The binder, an antibody Fv, covered a largely helical, highly charged surface of a DUF4440 domain-containing protein from Betaproteobacteria. All structures and outcomes here were computed, and none was confirmed by experiment.

Target: MKRRAALLNLALLPLAASAQVRLRSQTMTRLVRRFLDLETALIDALRDRDGAAAGRLLSEDFEQRDAAHPGEPIPRAEWLAAALGQWPGETWLEQMAVHDRGDTMLVSFLARPSAGPARFLVDVWVRAGDGWRLQVRYSSP

Starting binder: VH: EVQLQQPGPVLVKPGPSVKISCKASGFIFRYNTMHWVKQSHGKSLEWIGLVYPRYGLIYYNQQFKGKATLTVDTSSSTAYMDLNSLTSEDSAVYYCTREKRGKYGFDVWGTGTTVTVSS VL: QIVLTQSPALMAASPGEKVTITCSVSSSISKYDLHWYQQKSETSPKPWIYGTSKLASGVPVRFSGSGSGTSYSLTISSMEAEDAATYYCQQDYDDPLTFGGGTKLEIK

Modelled complex:
């Protein structure tokens, strides 16, 4: 019985796509833009396994509280160990609101990963010198 | 080395548009906010607007809405500004500048592009 | 919008003199949102002082900044010839971001 030779392997040359990003024009407060930047910096540091960058954004007493286990806070060291490299690919932050309490900022948003369900987060940021540190995160789910 | 490279001086006639580039190097382009600033002769610095490449978002100073159009090409780490309907009032030096993620102030400035609009 | 008024618009100082440049802000802002830039003729502005009092990299220690609320200043403890430049204050507390009109400092 005669077998046909497999068809040639067609090598697709990678084409570097130089594409101009389409920008959405929208109104944001300066405060929302600032905390969008800080929250994104944290998420990207975790994705990139940059523990030093992530740690600089957290207060020493940072904890997370989850709706699933409300009486069991996740302390800073445990949170960092679990979160580094565990974040899905690109994560988008949507529908951000900031409640200004002076030296404390309450930041709420949807965190939408590239795969899986969005999470509603409420982040409590406290002023630390000329910057801000995340002190508490509340997650739902 | 962190740099923002802009083209050299341009001379244009009133009416058409001009597109000014800002090529970034030495940092992660999409993690940073890029701003544009105008400096007219005899006037101070005026903020035009910003882009957030990470989210594809822009925000304009209302004074420049309709005059300037900001865009980015993330694959080439380049920001662009188009100035339309050119008049002599658009003659100025235009800078791109960076606001580093999570910091305050403009820490890196472009080389500047002098635009001269003459009849 | 927040208006920044610099004073004086133009001044000259001899080597060794103390120089003070002021930036008056039309409404109270956070001191962490007030910045200074140095610009020499035909060059781009340089970051000089940020957050009112923190010197940018490479800035001589004879420079200092202070202020809060609506009143901010840049001080040179002892003028040197290389300090001749135009100095701008800038706020990023609220939109639109705005700059002062500048203070041109000349050497006598």
């Amino acid at each position: 019985m005669k077998r046909r030779a497999a068809l040639l392997n067609l090598a697709l040359l990678p084409l570097a796509a130089s594409a101009q990003v389409r920008l959405r024009s929208q109104t944001m407060t300066r405060l929302v833009r600032r905390f969008l930047d800080l929250e994104t910096a944290l998420i990207d540091a975790l994705r990139d396994r940059d523990g030093a960058a992530a740690g600089r954004l957290l207060s020493e007493d940072f904890e997370q509280r989850d709706a699933a286990h409300p009486g069991e806070p996740i302390p800073r060291a445990e949170w960092l160990a679990a979160a580094l490299g565990q974040w899905p690919g690109e994560t988008w932050l949507e529908q951000m609101a900031v409640h200004d309490r002076g030296d404390t900022m309450l930041v709420s948003f949807l965190a939408r990963p590239s795969a899986g369900p969005a999470r509603f987060l409420v982040d409590v940021w406290v002023r630390a010198g000329d910057g801000w540190r995340l002190q508490v995160r509340y997650s739902s789910p | 080395e962190v740099q923002l490279q802009q083209p050299g001086p341009v001379l244009v006639k009133p009416g058409p548009s001009v597109k000014i580039s800002c090529k970034a190097s030495g940092f992660i382009f999409r993690y940073n906010t890029m701003h544009w600033v105008k400096q007219s002769h005899g006037k101070s610095l005026e903020w035009i607007g910003l882009v957030y490449p990470r989210y594809g978002l822009i925000y304009y100073n209302q004074q420049f809405k309709g005059k300037a159009t900001l865009t980015v090409d993330t694959s080439s780490s380049t920001a662009y500004m188009d100035l339309n309907s050119l008049t002599s009032e658009d003659s100025a030096v235009y800078y791109c500048t960076r606001e580093k993620r999570g910091k305050y102030g403009f820490d890196v400035w472009g080389t500047g592009t002098t635009v001269t609009v003459s009849s | 919008q927040i208006v920044l008024t610099q004073s004086p618009a133009l001044m000259a100082a001899s080597p060794g003199e103390k120089v003070t440049i002021t930036c008056s802000v039309s409404s109270s802002i956070s001191k962490y949102d007030l910045h200074w830039y140095q610009q020499k003729s035909e060059t781009s502005p340089k970051p000089w002082i940020y957050g009112t009092s923190k010197l940018a990299s490479g800035v001589p220690v004879r420079f200092s900044g202070s202020g809060s609320g609506t009143s901010y200043s840049l001080t040179i403890s002892s003028m040197e010839a290389e300090d001749a430049a135009t100095y701008y204050c800038q706020q990023d507390y609220d939109d639109p971001l705005t700059f002062g009109g500048g203070t041109k400092l000349e050497i006598k």

Binder residues are marked HC (heavy chain) or LC (light chain) and numbered sequentially along each chain, not by an antibody convention. Unmarked residues are the target's.

The first candidate, HC K103->E, was expected to weaken binding greatly. Neither side chain held a steady target contact, although nearby HC R101 stopped resting against D44. The contacts did not explain so large a loss.

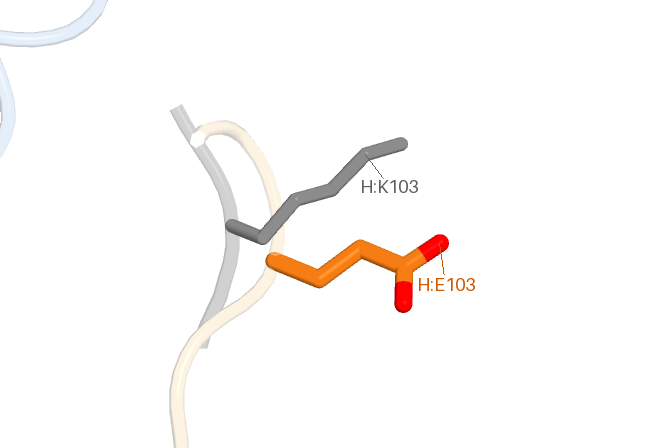
HC K103->E, with no target residue near enough to draw; close-ups show old side chains gray, new ones orange and target residues blue. These views use one predicted model apiece and draw its polar contacts as dashes; a bond that most other predictions lack is treated as absent in the text.

Edited by HC Y52->R/L57->D/I58->T, the binder was predicted to bind about as strongly as before. In CDR-H2, HC R52 traded the tyrosine's contact with L36 for a salt bridge to D37, while HC D57 and HC T58 had no steady partners. The pose shifted and bonds to R47, E90 and T91 disappeared, perhaps cancelling the gain.

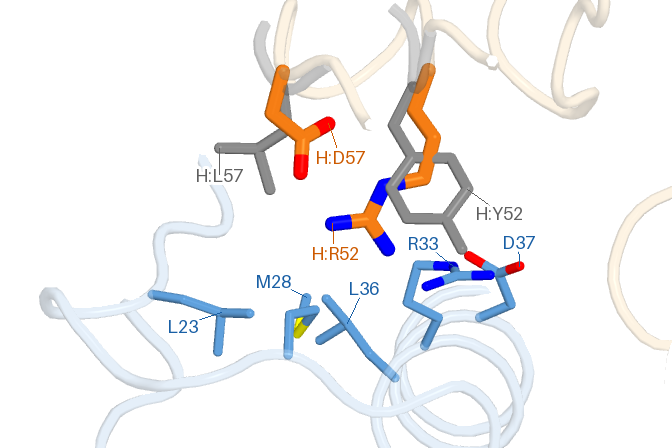
HC Y52->R/L57->D near R33, L36 and D37, with the old binder laid onto the new pose.

HC L57->D alone was highly unfavorable for predicted binding. The leucine had lain against R24, and with aspartate the binder could not be placed reliably. Losing that nonpolar contact without compensation may have been responsible.

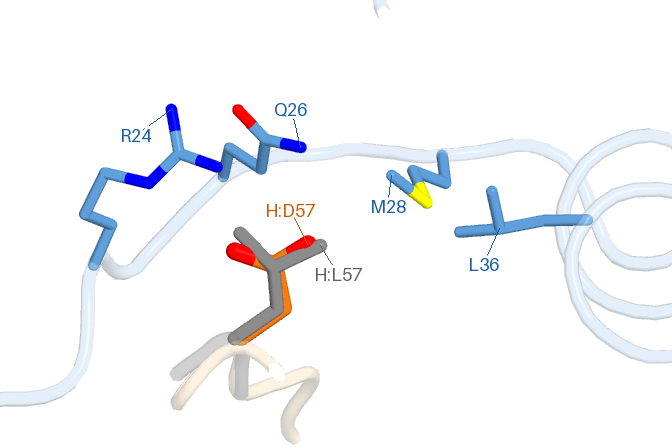
HC L57->D near R24, M28 and L36, with the variant laid onto the earlier pose.

With HC T33->N/Y52->R/L57->D, the modelled hold on the target tightened. HC N33 in CDR-H1 hydrogen-bonded to D37, which the threonine had not engaged, and HC R52 bridged to the same carboxylate while lying along R33. HC D57 had no steady partner, and the shifted pose gave up bonds to E90 and T91. Two donors converging on D37 plausibly outweighed these losses, and this candidate replaced the starting design as the incumbent.

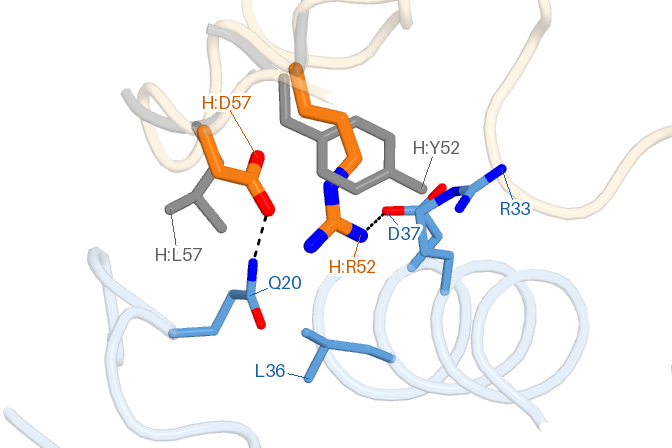
HC Y52->R/L57->D near R33, L36 and D37, with the old binder laid onto the new pose.

Under HC Y31->I/LC S30->D/LC Y93->I, predicted affinity went down. HC Y31 had rested on D44 and hydrogen-bonded to D48, whereas isoleucine, lacking a hydroxyl, only grazed D44. LC D30 gained a salt bridge to R127, and LC I93 remained as marginal as its predecessor. The new bridge apparently could not make up for the losses.

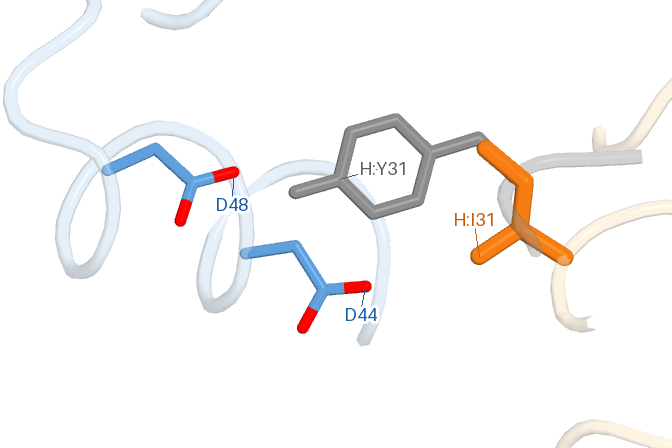
HC Y31->I near D44 and D48.

HC Y55->H/HC D57->Y/LC D92->G was expected to weaken binding sharply. HC Y55 had nestled against and hydrogen-bonded to both L36 and T40, but histidine merely brushed E90 and W92. HC Y57 reached L36, while glycine in CDR-L3 forfeited a salt bridge and backbone hydrogen bond to R30. Disturbing two anchors at once probably explained the drop.

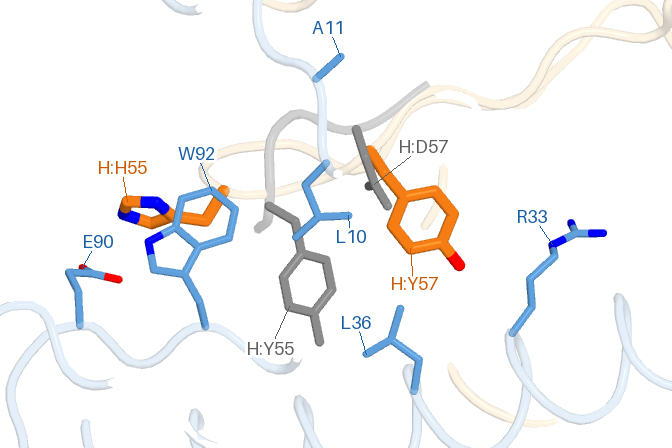
HC Y55->H/D57->Y near L36, E90 and W92, with the old binder laid onto the new pose.

Once edited by HC E99->N, the binder was predicted to bind far less strongly. The shorter, neutral side chain removed a repulsion with D37 but also broke the salt bridge to R30, and the pose moved. This single replacement suggested that the CDR-H3 bridge was worth much more than the repulsion cost.

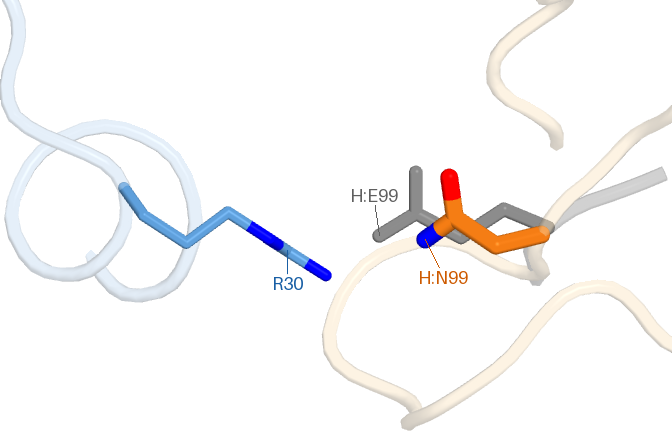
HC E99->N near R30.

HC Y55->R/R101->K/Y104->N was very unfavorable for computed binding. HC R55 left L36 and T40 for W92. HC K101 kept the arginine's charge but lost its contacts with D37, A41 and D44, hinting that the broad guanidinium group mattered. HC N104 retained a hydrogen bond to R34 but lost the tyrosine's reach to R127, D130 and W132. The blame could not be apportioned.

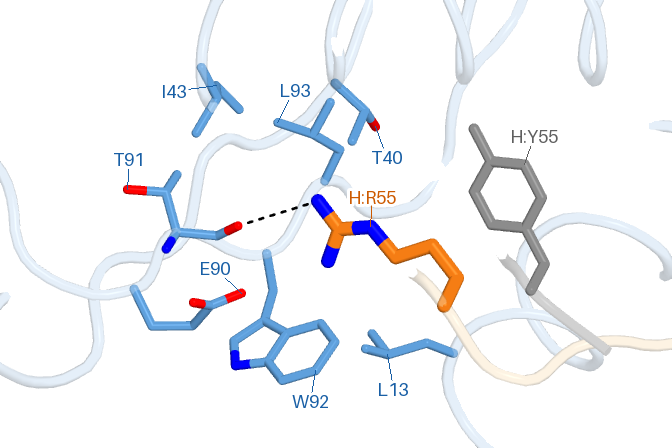
HC Y55->R near T40, E90 and W92.

With HC Y31->M/HC G102->A/LC Y32->E, the predicted hold loosened drastically. The tyrosines had engaged D44 and D48 (HC Y31) and R127 (LC Y32), and the glycine had skimmed D37 and L38. No dependable complex emerged, so the loss of both rings was only a possible cause.

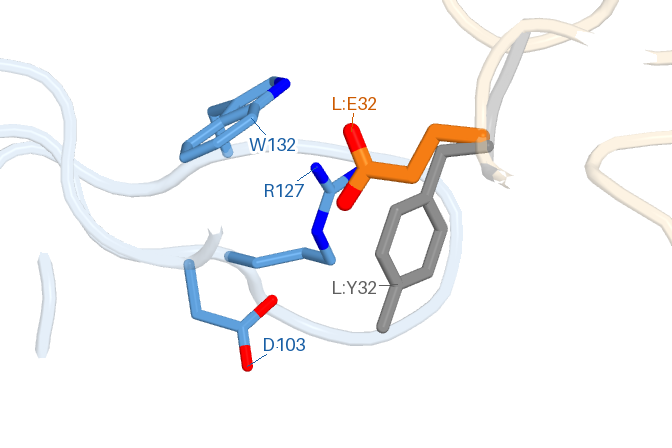
LC Y32->E near D103, R127 and W132, with the variant laid onto the earlier pose.

Under HC Y55->F, modelled affinity went up. Removing the hydroxyl sacrificed hydrogen bonds to T40 and the L36 backbone, yet the ring stayed against both residues and also met V21, while HC Y59 gained contact with M28. This patch seemed to reward nonpolar fit over hydrogen bonding, and the candidate became the incumbent.

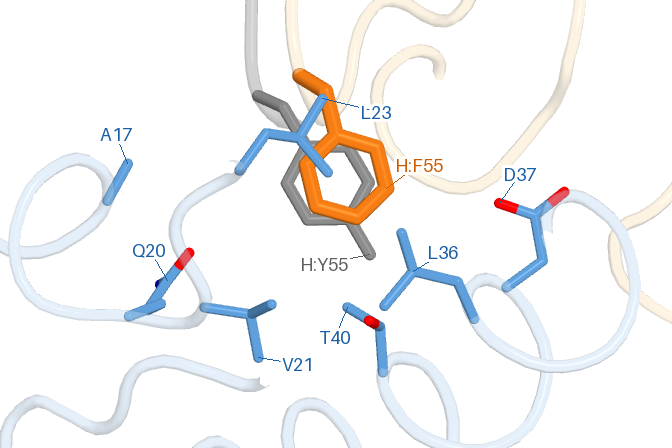
HC Y55->F near V21, L36 and T40.

HC R54->G/HC F55->L/LC Y32->S was expected to weaken binding severely. The replacements removed an arginine that lay on T40 and bridged to D44, the ring against V21, L36 and T40, and the ring against R127. The smaller residues probably left too little contact surface, although the pose was too uncertain to show this.

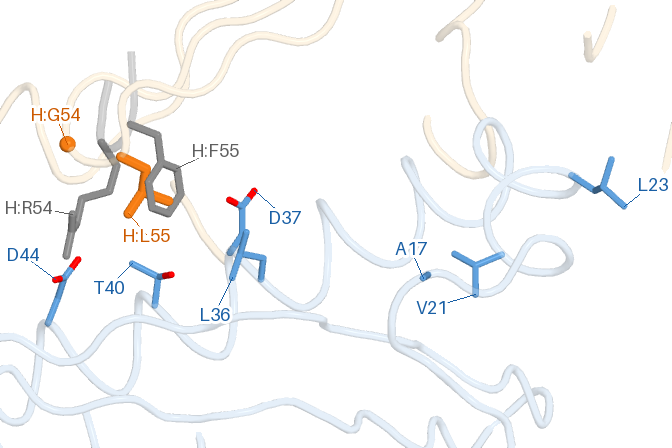
HC R54->G/F55->L near V21, L36, T40 and D44.

Edited by HC R52->I/HC F55->W/LC S30->L, the binder was predicted to bind less strongly. HC I52 still leaned on R33 but could neither bond to its backbone nor pair with D37. The bulkier HC W55 hydrogen-bonded to T40 but lost V21 and L36, and LC L30, like serine, scarcely reached R127. Either CDR-H2 replacement could have caused the decline.

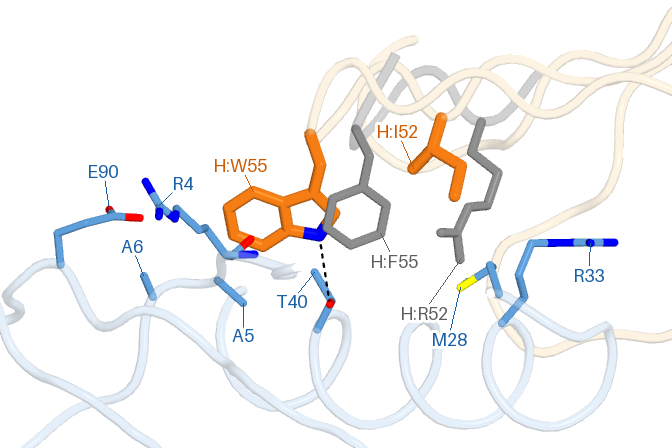
HC R52->I/F55->W near M28, R33 and T40.

HC R30->T/HC K103->E/LC Y93->K was favorable for predicted binding and became the incumbent. HC T30 gave up a contact with A17, HC E103 kept a backbone hydrogen bond to R34 but lost the lysine's bridge to D130, and LC K93 stayed peripheral. The benefit may have been indirect, as HC R101 settled against D44, LC Y32 against D130 and LC L97 against R30. HC K103->E had fared badly alone in the starting design, so its effect appeared to depend on context.

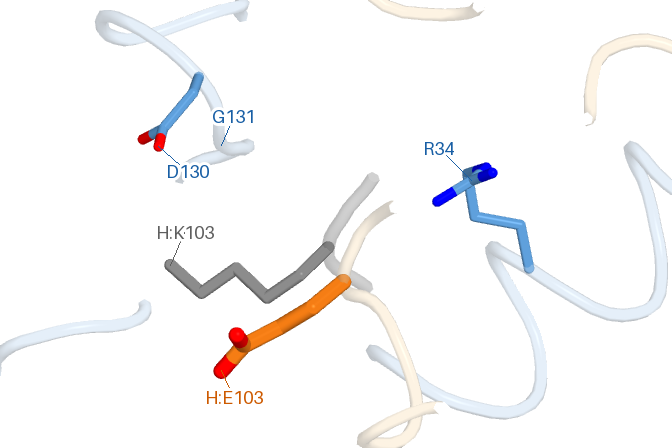
HC K103->E near R34, D130 and G131.

With HC N33->K/HC Y104->W/LC D92->E, the computed hold loosened greatly. HC K33 turned the hydrogen bond to D37 into a salt bridge, and LC E92 kept R30 while adding a bridge to R34. HC W104, however, lay against D130 and lost the tyrosine's contact with R34 and hydrogen bonds to R127 and W132, the likeliest source of the damage.

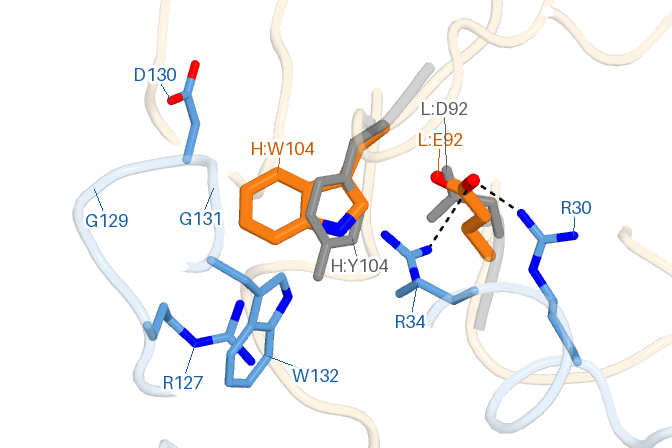
HC Y104->W/LC D92->E near R30, R34, R127, D130 and W132.

Under HC G102->E, predicted affinity held roughly steady. Where glycine had hardly touched the surface, glutamate lay against the target's L38 and L57, but HC R101 eased away from D44 and HC E103 lost its bond to R34. Gains and losses seemed to balance, and the incumbent stayed.

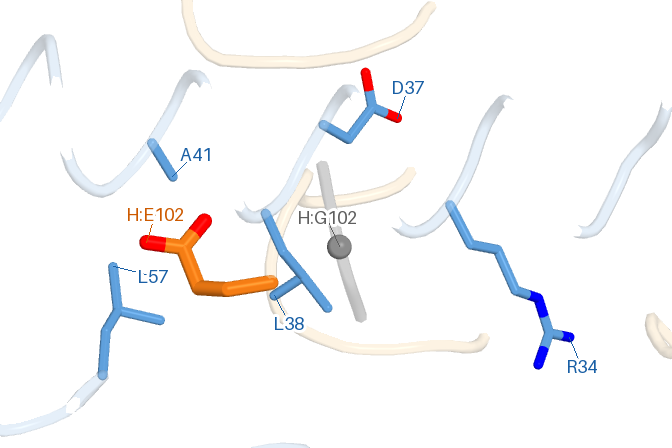
HC G102->E near the target's R34, L38 and L57.

The best design therefore carried HC R30->T/T33->N/Y52->R/Y55->F/L57->D/K103->E and LC Y93->K. It was predicted to bind far better than the starting design, through a confidently modelled interface.

Final binder: VH: EVQLQQPGPVLVKPGPSVKISCKASGFIFTYNNMHWVKQSHGKSLEWIGLVRPRFGDIYYNQQFKGKATLTVDTSSSTAYMDLNSLTSEDSAVYYCTREKRGEYGFDVWGTGTTVTVSS VL: QIVLTQSPALMAASPGEKVTITCSVSSSISKYDLHWYQQKSETSPKPWIYGTSKLASGVPVRFSGSGSGTSYSLTISSMEAEDAATYYCQQDKDDPLTFGGGTKLEIK

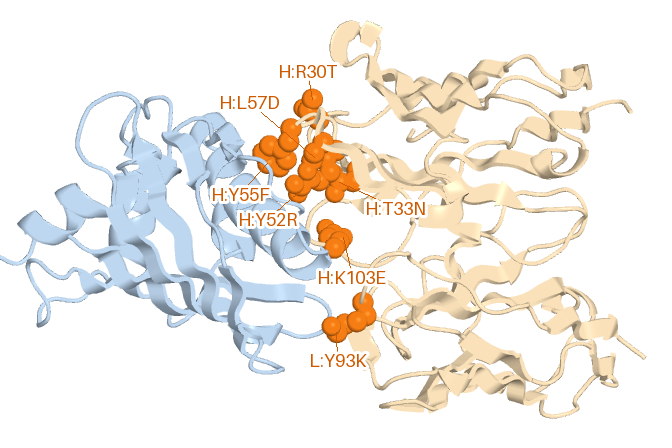
The final complex, with the target pale blue, the binder pale orange and side chains that differ from the start as orange spheres.

For this target, the predictions favored matching each charged patch: acidic HC E99 and LC D92 for R30, LC D95 for R33, HC N33 and HC R52 for D37, and arginines at HC 54 and HC 101 for D44. They favored phenylalanine at HC 55 against V21, L36 and T40, with tyrosines at HC 31 toward D44 and D48, at HC 104 among R34, R127 and W132, and at LC 32 against R127 and D130. They argued against neutralizing HC E99, introducing HC D57 alone, or trading these rings for other shapes, though the ring swaps were tested only alongside other replacements. Extra salt bridges did not rescue predicted binding when established anchors were lost.